User: My target is a Staphylococcus carboxymuconolactone decarboxylase family protein: MTLIKLSELGETPYQQLLGHNEQLLQSWTTLAQTIEQNLHLQPKVVEEIRRMLAHQSGCSYCKSKGKPEGSKAQFNPKELTAIGFTEVYMTMGTNIPDYLFQELYKVMTDEEIIMLIAYIQFTECQQKFGALVQLEATD

My starting nanobody is: QLQLVESGGGLVQAGGSLRLSCTASGSSNPVGWFRQGPGKEREFVAYILGYFDLIYYADSVKGRFTISRDNAKNTLYLQMNSLKSEDTAVYYCAAKNPAGWGSPVWGKGTRVTVSS

In silico complex, binder last:
């Protein structure tokens, strides 16, 4: 059971959790939209990364949105590099070998790299928040 | 209870070869090799990514070392050819920690000594 009652404010269970403070809900939602709108990756890649992170997060609600399903053939070299960076991050945390940034720079600009990192960090933050309060999966 | 067991280390002459193995218990996926030489920090050697078999090598071993995986045995390999004295180190494999973010599970290590 979710450890904190959901508020009346927000469209999803996650938003209703944030909705205990309206300014928090609004600011959080705005940041999420900014990241998604400026993330220069196809939706299939973005969703694959989200699912990868969710299945390590301990957040049942986040995991209920699906498992990673991609195969190598679905992704071009830039996309594979983004997914590979995410997998190394999930294993090593911030102790990432420098060569990984060299691989990123072969296929991405500064802005693309920063937005990828922002997406990974914000997604992990959201999923840990849900895990902390044991936000339950919707059926 | 994820356990990683490395094997295959030993004493070898420069120019020689060794094959390291890392077997994980349960459903874990070993993903990479690291090494720590005398008086040095642990450094990256090779990764093989679980989702897509993408492979990355440190520049110092590229062309000489080959990482591979046998999914049926849940085993990660490192074939080390054309060994040099600077390859002398304790070699560790790593896997994702199922209990936490960003803290890999390490094996106990296997010692490789390359004599000239």
């Amino acid at each position: 059971m979710t450890l904190i009652k959901l508020s009346e404010l927000g469209e999803t269970p996650y938003q209703q959790l944030l909705g205990h403070n309206e300014q928090l809900l609004q600011s959080w939602t705005t940041l999420a939209q900014t990241i998604e709108q400026n993330l220069h990756l196809q939706p299939k890649v973005v969703e694959e990364i989200r699912r990868m992170l969710a299945h390590q997060s301990g957040c049942s609600y986040c995991k209920s949105k699906g498992k990673p399903e991609g195969s190598k053939a679905q992704f071009n070299p830039k996309e594979l590099t983004a997914i590979g960076f995410t997998e190394v991050y999930m294993t090593m945390g911030t102790n990432i070998p420098d060569y990984l940034f060299q691989e990123l720079y072969k296929v991405m600009t500064d802005e693309e790299i920063i937005m990828l990192i922002a997406y990974i960090q914000f997604t992990e933050c959201q999923q840990k928040f849900g895990a902390l309060v044991q936000l339950e999966a919707t059926d | 209870q994820l356990q990683l067991v490395e094997s295959g280390g030993g004493l070898v002459q420069a120019g020689g070869s060794l094959r390291l193995s890392c077997t994980a218990s349960g459903s874990s996926n070993p993903v990479g090799w690291f090494r720590q030489g005398p008086g040095k920090e642990r450094e990256f050697v090779a990764y093989i990514l679980g989702y897509f078999d993408l492979i990355y090598y440190a520049d110092s071993v590229k062309g000489r070392f080959t990482i591979s995986r046998d999914n049926a045995k849940n085993t990660l390999y490192l074939q080390m050819n054309s060994l040099k004295s600077e390859d002398t180190a304790v070699y560790y494999c790593a896997a994702k920690n199922p209990a936490g973010w960003g803290s890999p599970v390490w094996g106990k290590g296997t010692r490789v000594t390359v004599s000239s």

Where is the site?

Advisor: It spans the target's helical stretch from Leu80 to Met92, helical residues around Glu48, Leu100 and Glu124, and loops around Ser57 and Gly70. Numbering is sequential along each chain, without an antibody scheme. All structures and outcomes here are computed predictions, unverified by measurement.

User: Any binding penalty from serine in place of the binder's Gly102?

Advisor: None is predicted, and no bonus either. The starting design has no reliable placement on the target, and serine finds no lasting contact. The start remains the baseline.

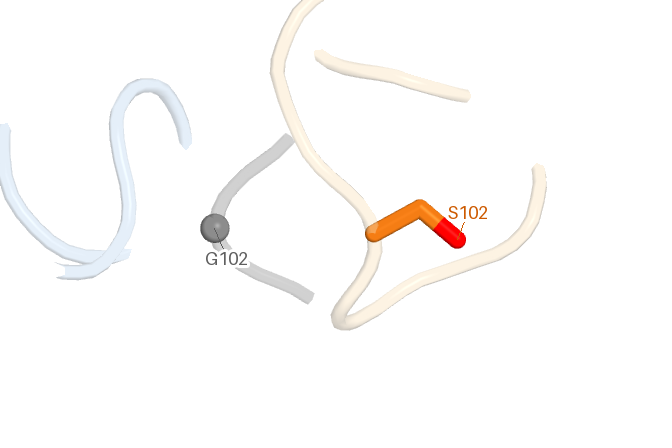
Serine in place of Gly102, with the old binder overlaid on the new pose: old residue gray, new orange, and target residues blue when near enough to draw, which none is here. Dashes in these pictures mark polar contacts in a single prediction; a bond that most other predictions lack is treated as absent in the text.

User: Characterise the effect of phenylalanine in place of Asn97.

Advisor: Unfavourable: predicted binding suffers. Neither version docks convincingly, so contacts cannot explain why. Asn97 stays.

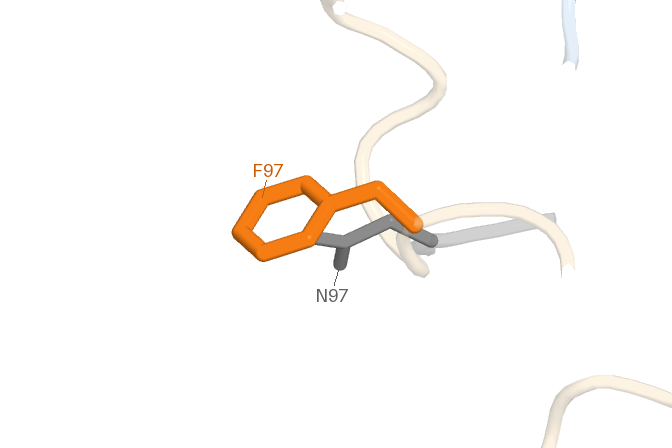
Phenylalanine in place of Asn97, with no target residue near enough to draw.

User: I'm planning on proline in place of Gly100. What happens?

Advisor: Predicted binding increases, and this candidate becomes the baseline. The binder now has a defined placement, with Pro100 against the target's Ser57. Proline may help by stiffening a loop that glycine leaves flexible.

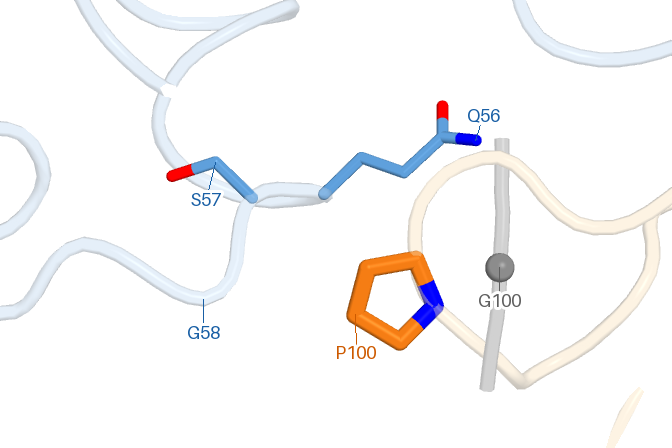
Proline in place of Gly100, beside target Gln56, Ser57 and Gly58.

User: Does phenylalanine in place of Leu54 reduce affinity?

Advisor: Yes, modelled affinity decreases. Leucine rests against the target's Leu80, whereas phenylalanine leaves the pose uncertain, perhaps because its rigid ring fits poorly. Leu54 stays.

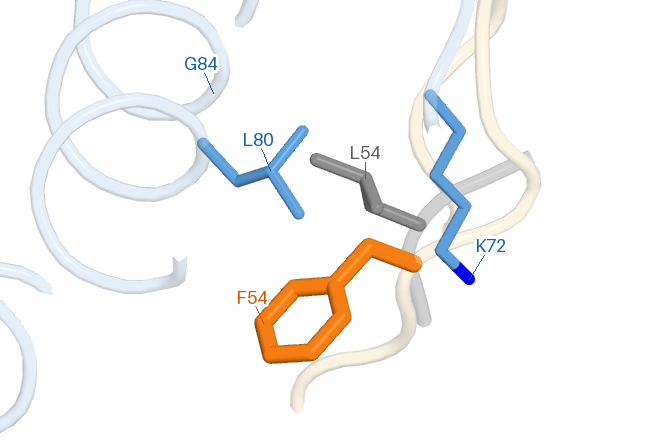
Phenylalanine in place of Leu54, beside target Lys72, Leu80 and Gly84.

User: Explain briefly how valine in place of Lys96 changes binding.

Advisor: It sharply erodes predicted binding. Lysine lies against the target's Gln56, Met90 and Thr91, and with valine no dependable pose emerges. A short, branched side chain probably cannot span that surface. Lys96 stays.

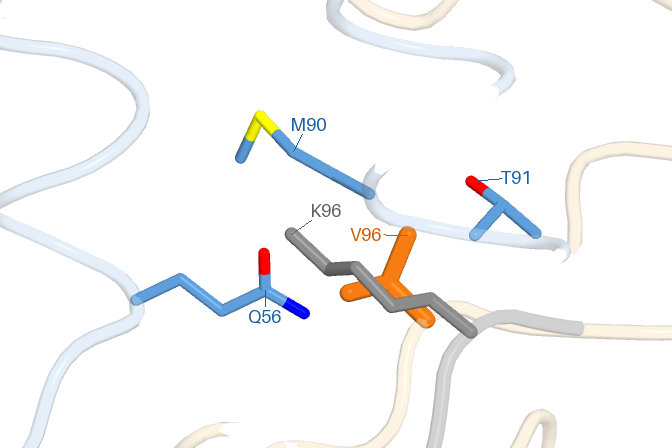
Valine in place of Lys96, beside target Gln56, Met90 and Thr91.

User: Is proline in place of Trp101 neutral?

Advisor: No, it's predicted to be detrimental. Tryptophan touches the target's Ser57, Glu124, Gln127 and Lys128, hydrogen bonding to Glu124. Proline lacks both the broad ring and the donor, which may explain why placement becomes uncertain. Trp101 stays.

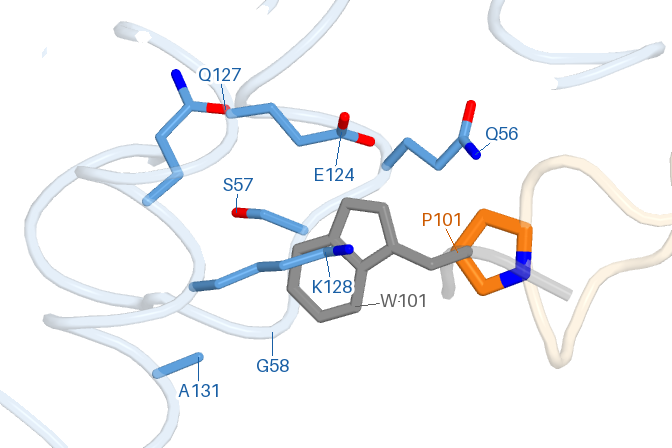
Proline in place of Trp101, beside target Ser57, Glu124, Gln127 and Lys128.

User: Any penalty from glutamine in place of Pro100?

Advisor: Yes, a predicted penalty. Proline's contact with target Ser57 disappears, and glutamine finds no steady partner. The loop seems to shift: binder Trp101 and Gly102 reach target Met90, but Trp101 loses target Ser57, Gln127 and its hydrogen bond to Glu124. Pro100 stays.

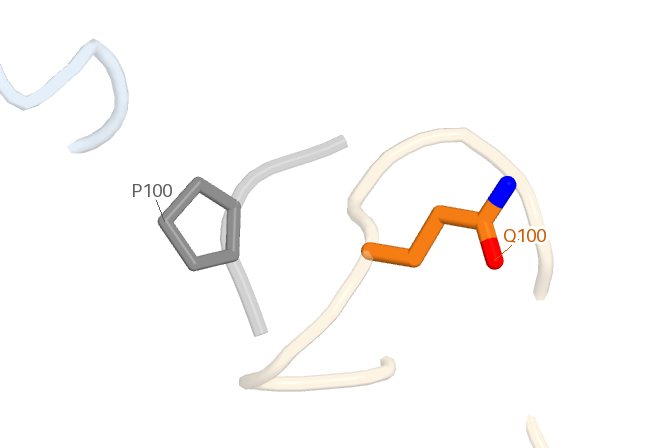
Glutamine in place of Pro100, with the old binder overlaid on the new pose and no target residue near enough to draw.

User: Characterise the effect of tyrosine in place of Leu49.

Advisor: Strongly unfavourable: computed binding suffers greatly. Leucine sits against the target's Gly84 and Glu87, while the tyrosine candidate finds no convincing pose. There is probably too little room beside that helix. The baseline is unchanged.

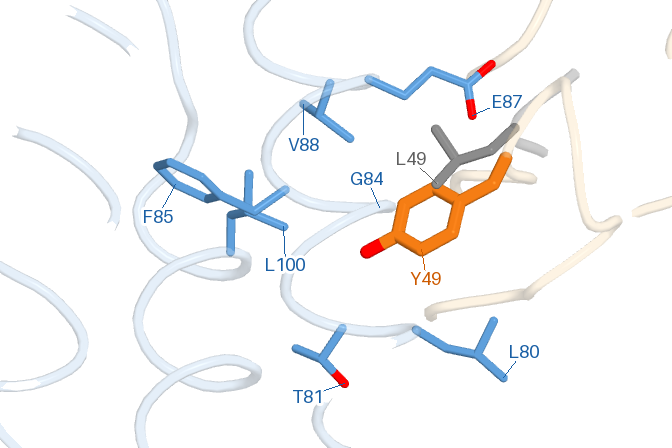
Tyrosine in place of Leu49, beside target Gly84, Glu87 and Val88.

User: What happens with alanine in place of Leu49 and phenylalanine in place of Tyr56?

Advisor: Predicted binding increases greatly, and both mutations enter the baseline. Ala49 keeps target Glu87 but gives up Gly84. Phe56 retains tyrosine's contacts with target Leu100 and Glu103, adding Gly84 and Val88.

Elsewhere, binder Asp59 gains a hydrogen bond to target Tyr99, binder Pro100 and Trp101 reach target Gly58, and binder Phe44 loses target Leu100. Alanine may make room for the more hydrophobic ring to settle against the helix, but neither mutation can take the credit alone.

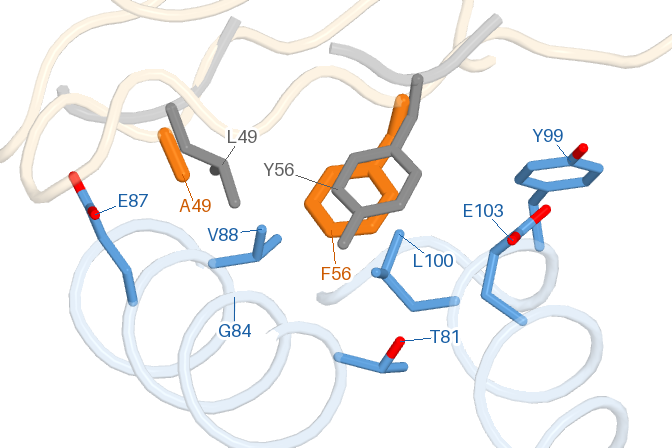
Alanine in place of Leu49 and phenylalanine in place of Tyr56, beside target Gly84, Glu87, Val88 and Leu100.

User: On this baseline, does proline in place of Trp101 reduce affinity?

Advisor: Yes, expected affinity falls steeply. Tryptophan now also covers the target's Gly58 and Ala131, and proline again leaves the pose unresolved. The gains elsewhere apparently cannot replace this anchor, so Trp101 stays.

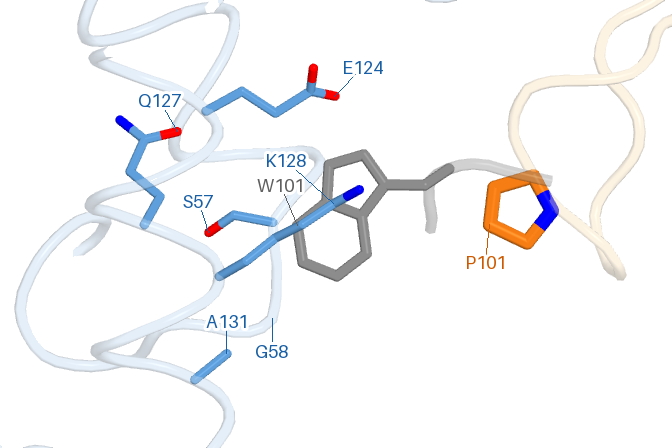
Proline in place of Trp101, beside target Gly58, Glu124 and Ala131.

User: Explain how tyrosine in place of Phe52, with glycine in place of Lys96, changes binding.

Advisor: The pair severely erodes predicted binding. Tyr52 gains hydrogen bonds to target Glu48 and the Gly70 backbone but loses Leu80. Gly96 only grazes target Thr91, giving up Gln56 and Met90. Other contacts with target Val88, Tyr99 and Gly58 are lost, although binder Ala94 reaches target Met92. This candidate alone cannot apportion blame, and neither mutation is kept.

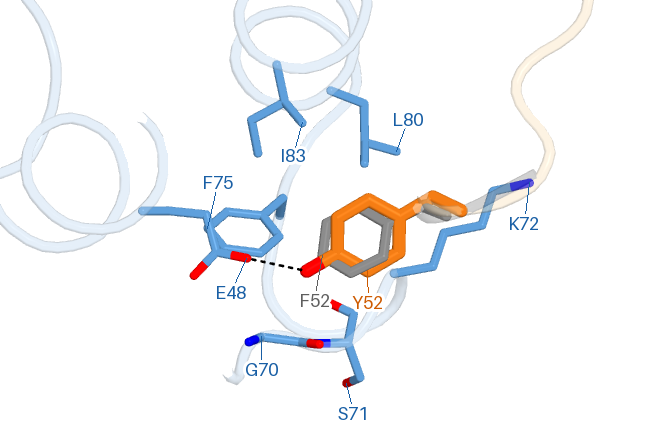
Tyrosine in place of Phe52, beside target Glu48, Gly70 and Leu80.

User: Is tyrosine in place of Phe52 neutral by itself?

Advisor: Yes, about neutral in the predictions, so Phe52 stays. Either ring nestles among the target's Gly70, Ser71, Lys72, Phe75, Leu80 and Ile83. Tyrosine's added hydrogen bonds to Glu48 and Gly70 may merely repay the cost of taking its hydroxyl out of water. That points to losing binder Lys96 as the previous candidate's main problem.

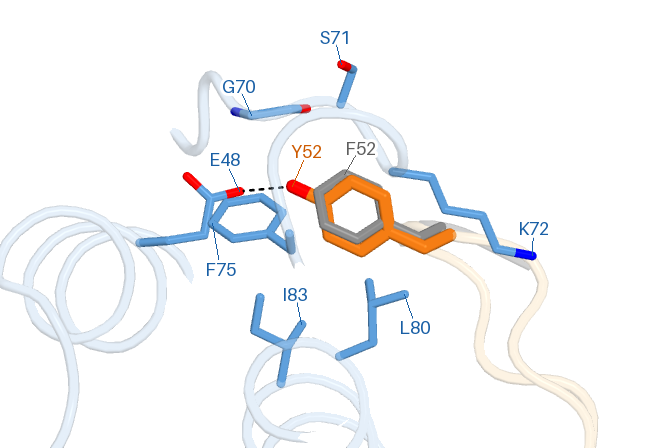
Tyrosine in place of Phe52, beside target Glu48, Gly70, Phe75 and Ile83.

User: Any penalty from asparagine in place of Ala95?

Advisor: Yes, a large predicted penalty. Alanine only brushes the target's Thr91, yet asparagine leaves no reliable pose. That faint contact hardly explains it; a larger polar residue might disturb the binder's own packing. Ala95 stays.

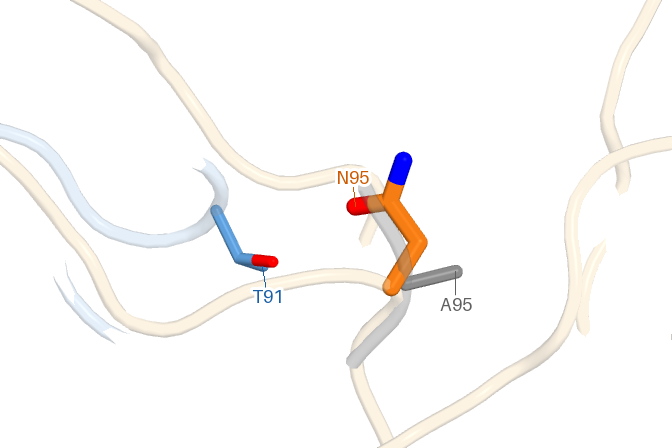
Asparagine in place of Ala95, overlaid on the earlier design's pose beside target Thr91.

User: Characterise asparagine in place of Gly50 together with proline in place of Trp101.

Advisor: Unfavourable: modelled binding suffers, so neither is kept. Asn50 preserves glycine's backbone hydrogen bond to target Glu87. Pro101 holds none of tryptophan's contacts, binder Pro100 loses target Ser57 and Gly58, and binder Lys96 loses target Met90. Proline is the likely cause, given its effect alone, though the contacts don't explain why this pair's penalty is smaller.

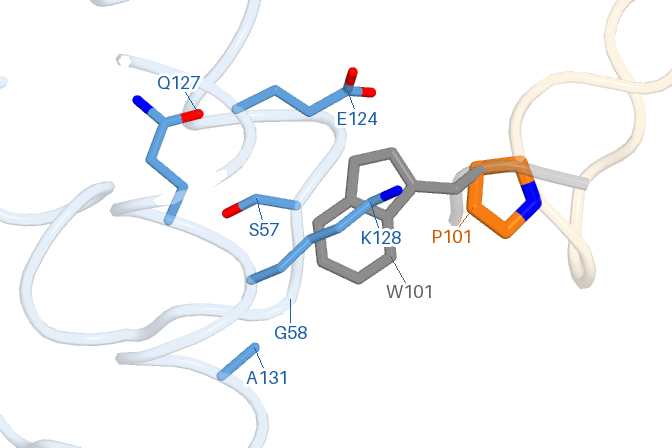
Proline in place of Trp101, beside target Ser57, Gly58 and Glu124.

User: I'm planning on arginine in place of Tyr51. What happens?

Advisor: Predicted binding increases, making this the baseline. Tyrosine touches the target's Met52, Pro68 and Glu87. Arginine keeps Pro68, forms a salt bridge with target Glu48 and hydrogen bonds to the Gly70 backbone. Binder positions 50 and 51 lose their backbone hydrogen bonds to target Glu87, while binder Phe52 gains one to target Lys72. Pairing a long, positive side chain with the acidic Glu48 plausibly outweighs the losses.

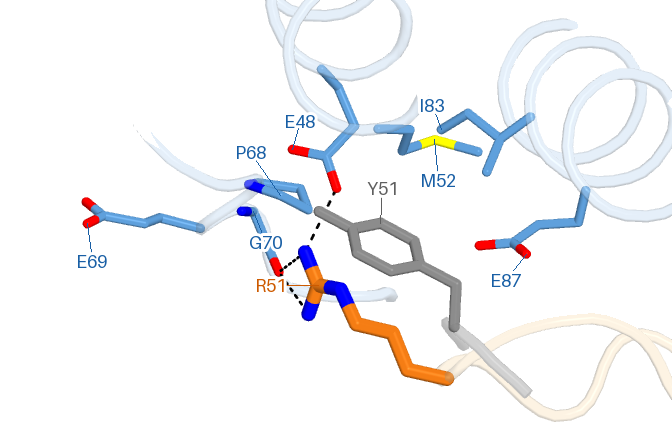
Arginine in place of Tyr51, beside target Glu48, Pro68, Gly70 and Glu87.

User: Does tyrosine in place of Trp101 reduce affinity?

Advisor: No, predicted affinity seems steady. Tyrosine keeps the target's Ser57, Glu124 and Lys128 and adds Gln56, while losing Gly58, Gln127, Ala131 and the Glu124 hydrogen bond. An aromatic ring therefore seems to matter more than that bond. The baseline keeps Trp101.

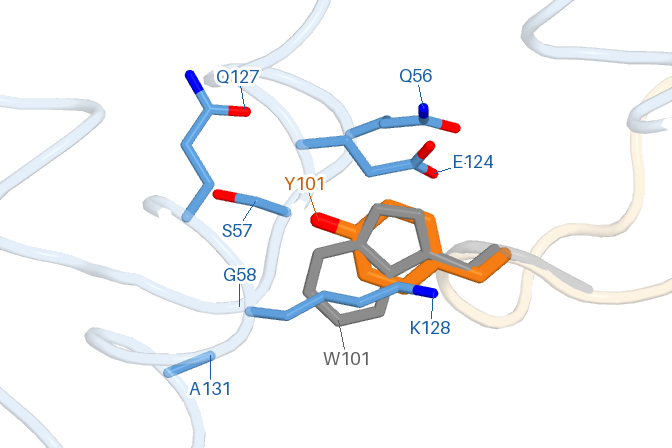
Tyrosine in place of Trp101, beside target Gln56, Ser57, Glu124 and Lys128.

User: Which candidate ranks best overall?

Advisor: The one carrying Ala49, Arg51, Phe56 and Pro100: QLQLVESGGGLVQAGGSLRLSCTASGSSNPVGWFRQGPGKEREFVAYIAGRFDLIFYADSVKGRFTISRDNAKNTLYLQMNSLKSEDTAVYYCAAKNPAPWGSPVWGKGTRVTVSS

It is predicted to bind far better than the start, with a confidently modelled interface.

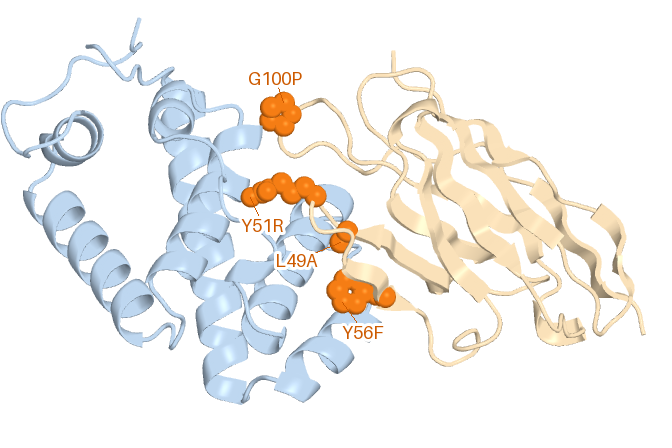
The final complex, with the target pale blue, the binder pale orange and side chains that differ from the start as orange spheres.

User: What does this target want from a binder?

Advisor: The predictions favour aromatic rings at two binder positions: phenylalanine or tyrosine at 52, against target Phe75, Leu80 and Ile83, and tryptophan or tyrosine at 101, between target Ser57 and the Glu124 helix. They also favour arginine at 51 to reach target Glu48, lysine's long chain at 96 across target Met90 and Thr91, and proline at 100 by target Ser57. Small alanine at 49, paired with phenylalanine at 56, suits the target helix around Gly84.

Binder Phe34, Phe44, Tyr47, Pro104 and Trp106 cover the largely hydrophobic patch around target Met92 and Pro97, though no candidate tests them.

The predictions argue against bulky rings at binder positions 49 and 54, asparagine at 95, short side chains at 96, glycine or glutamine at 100, and proline at 101.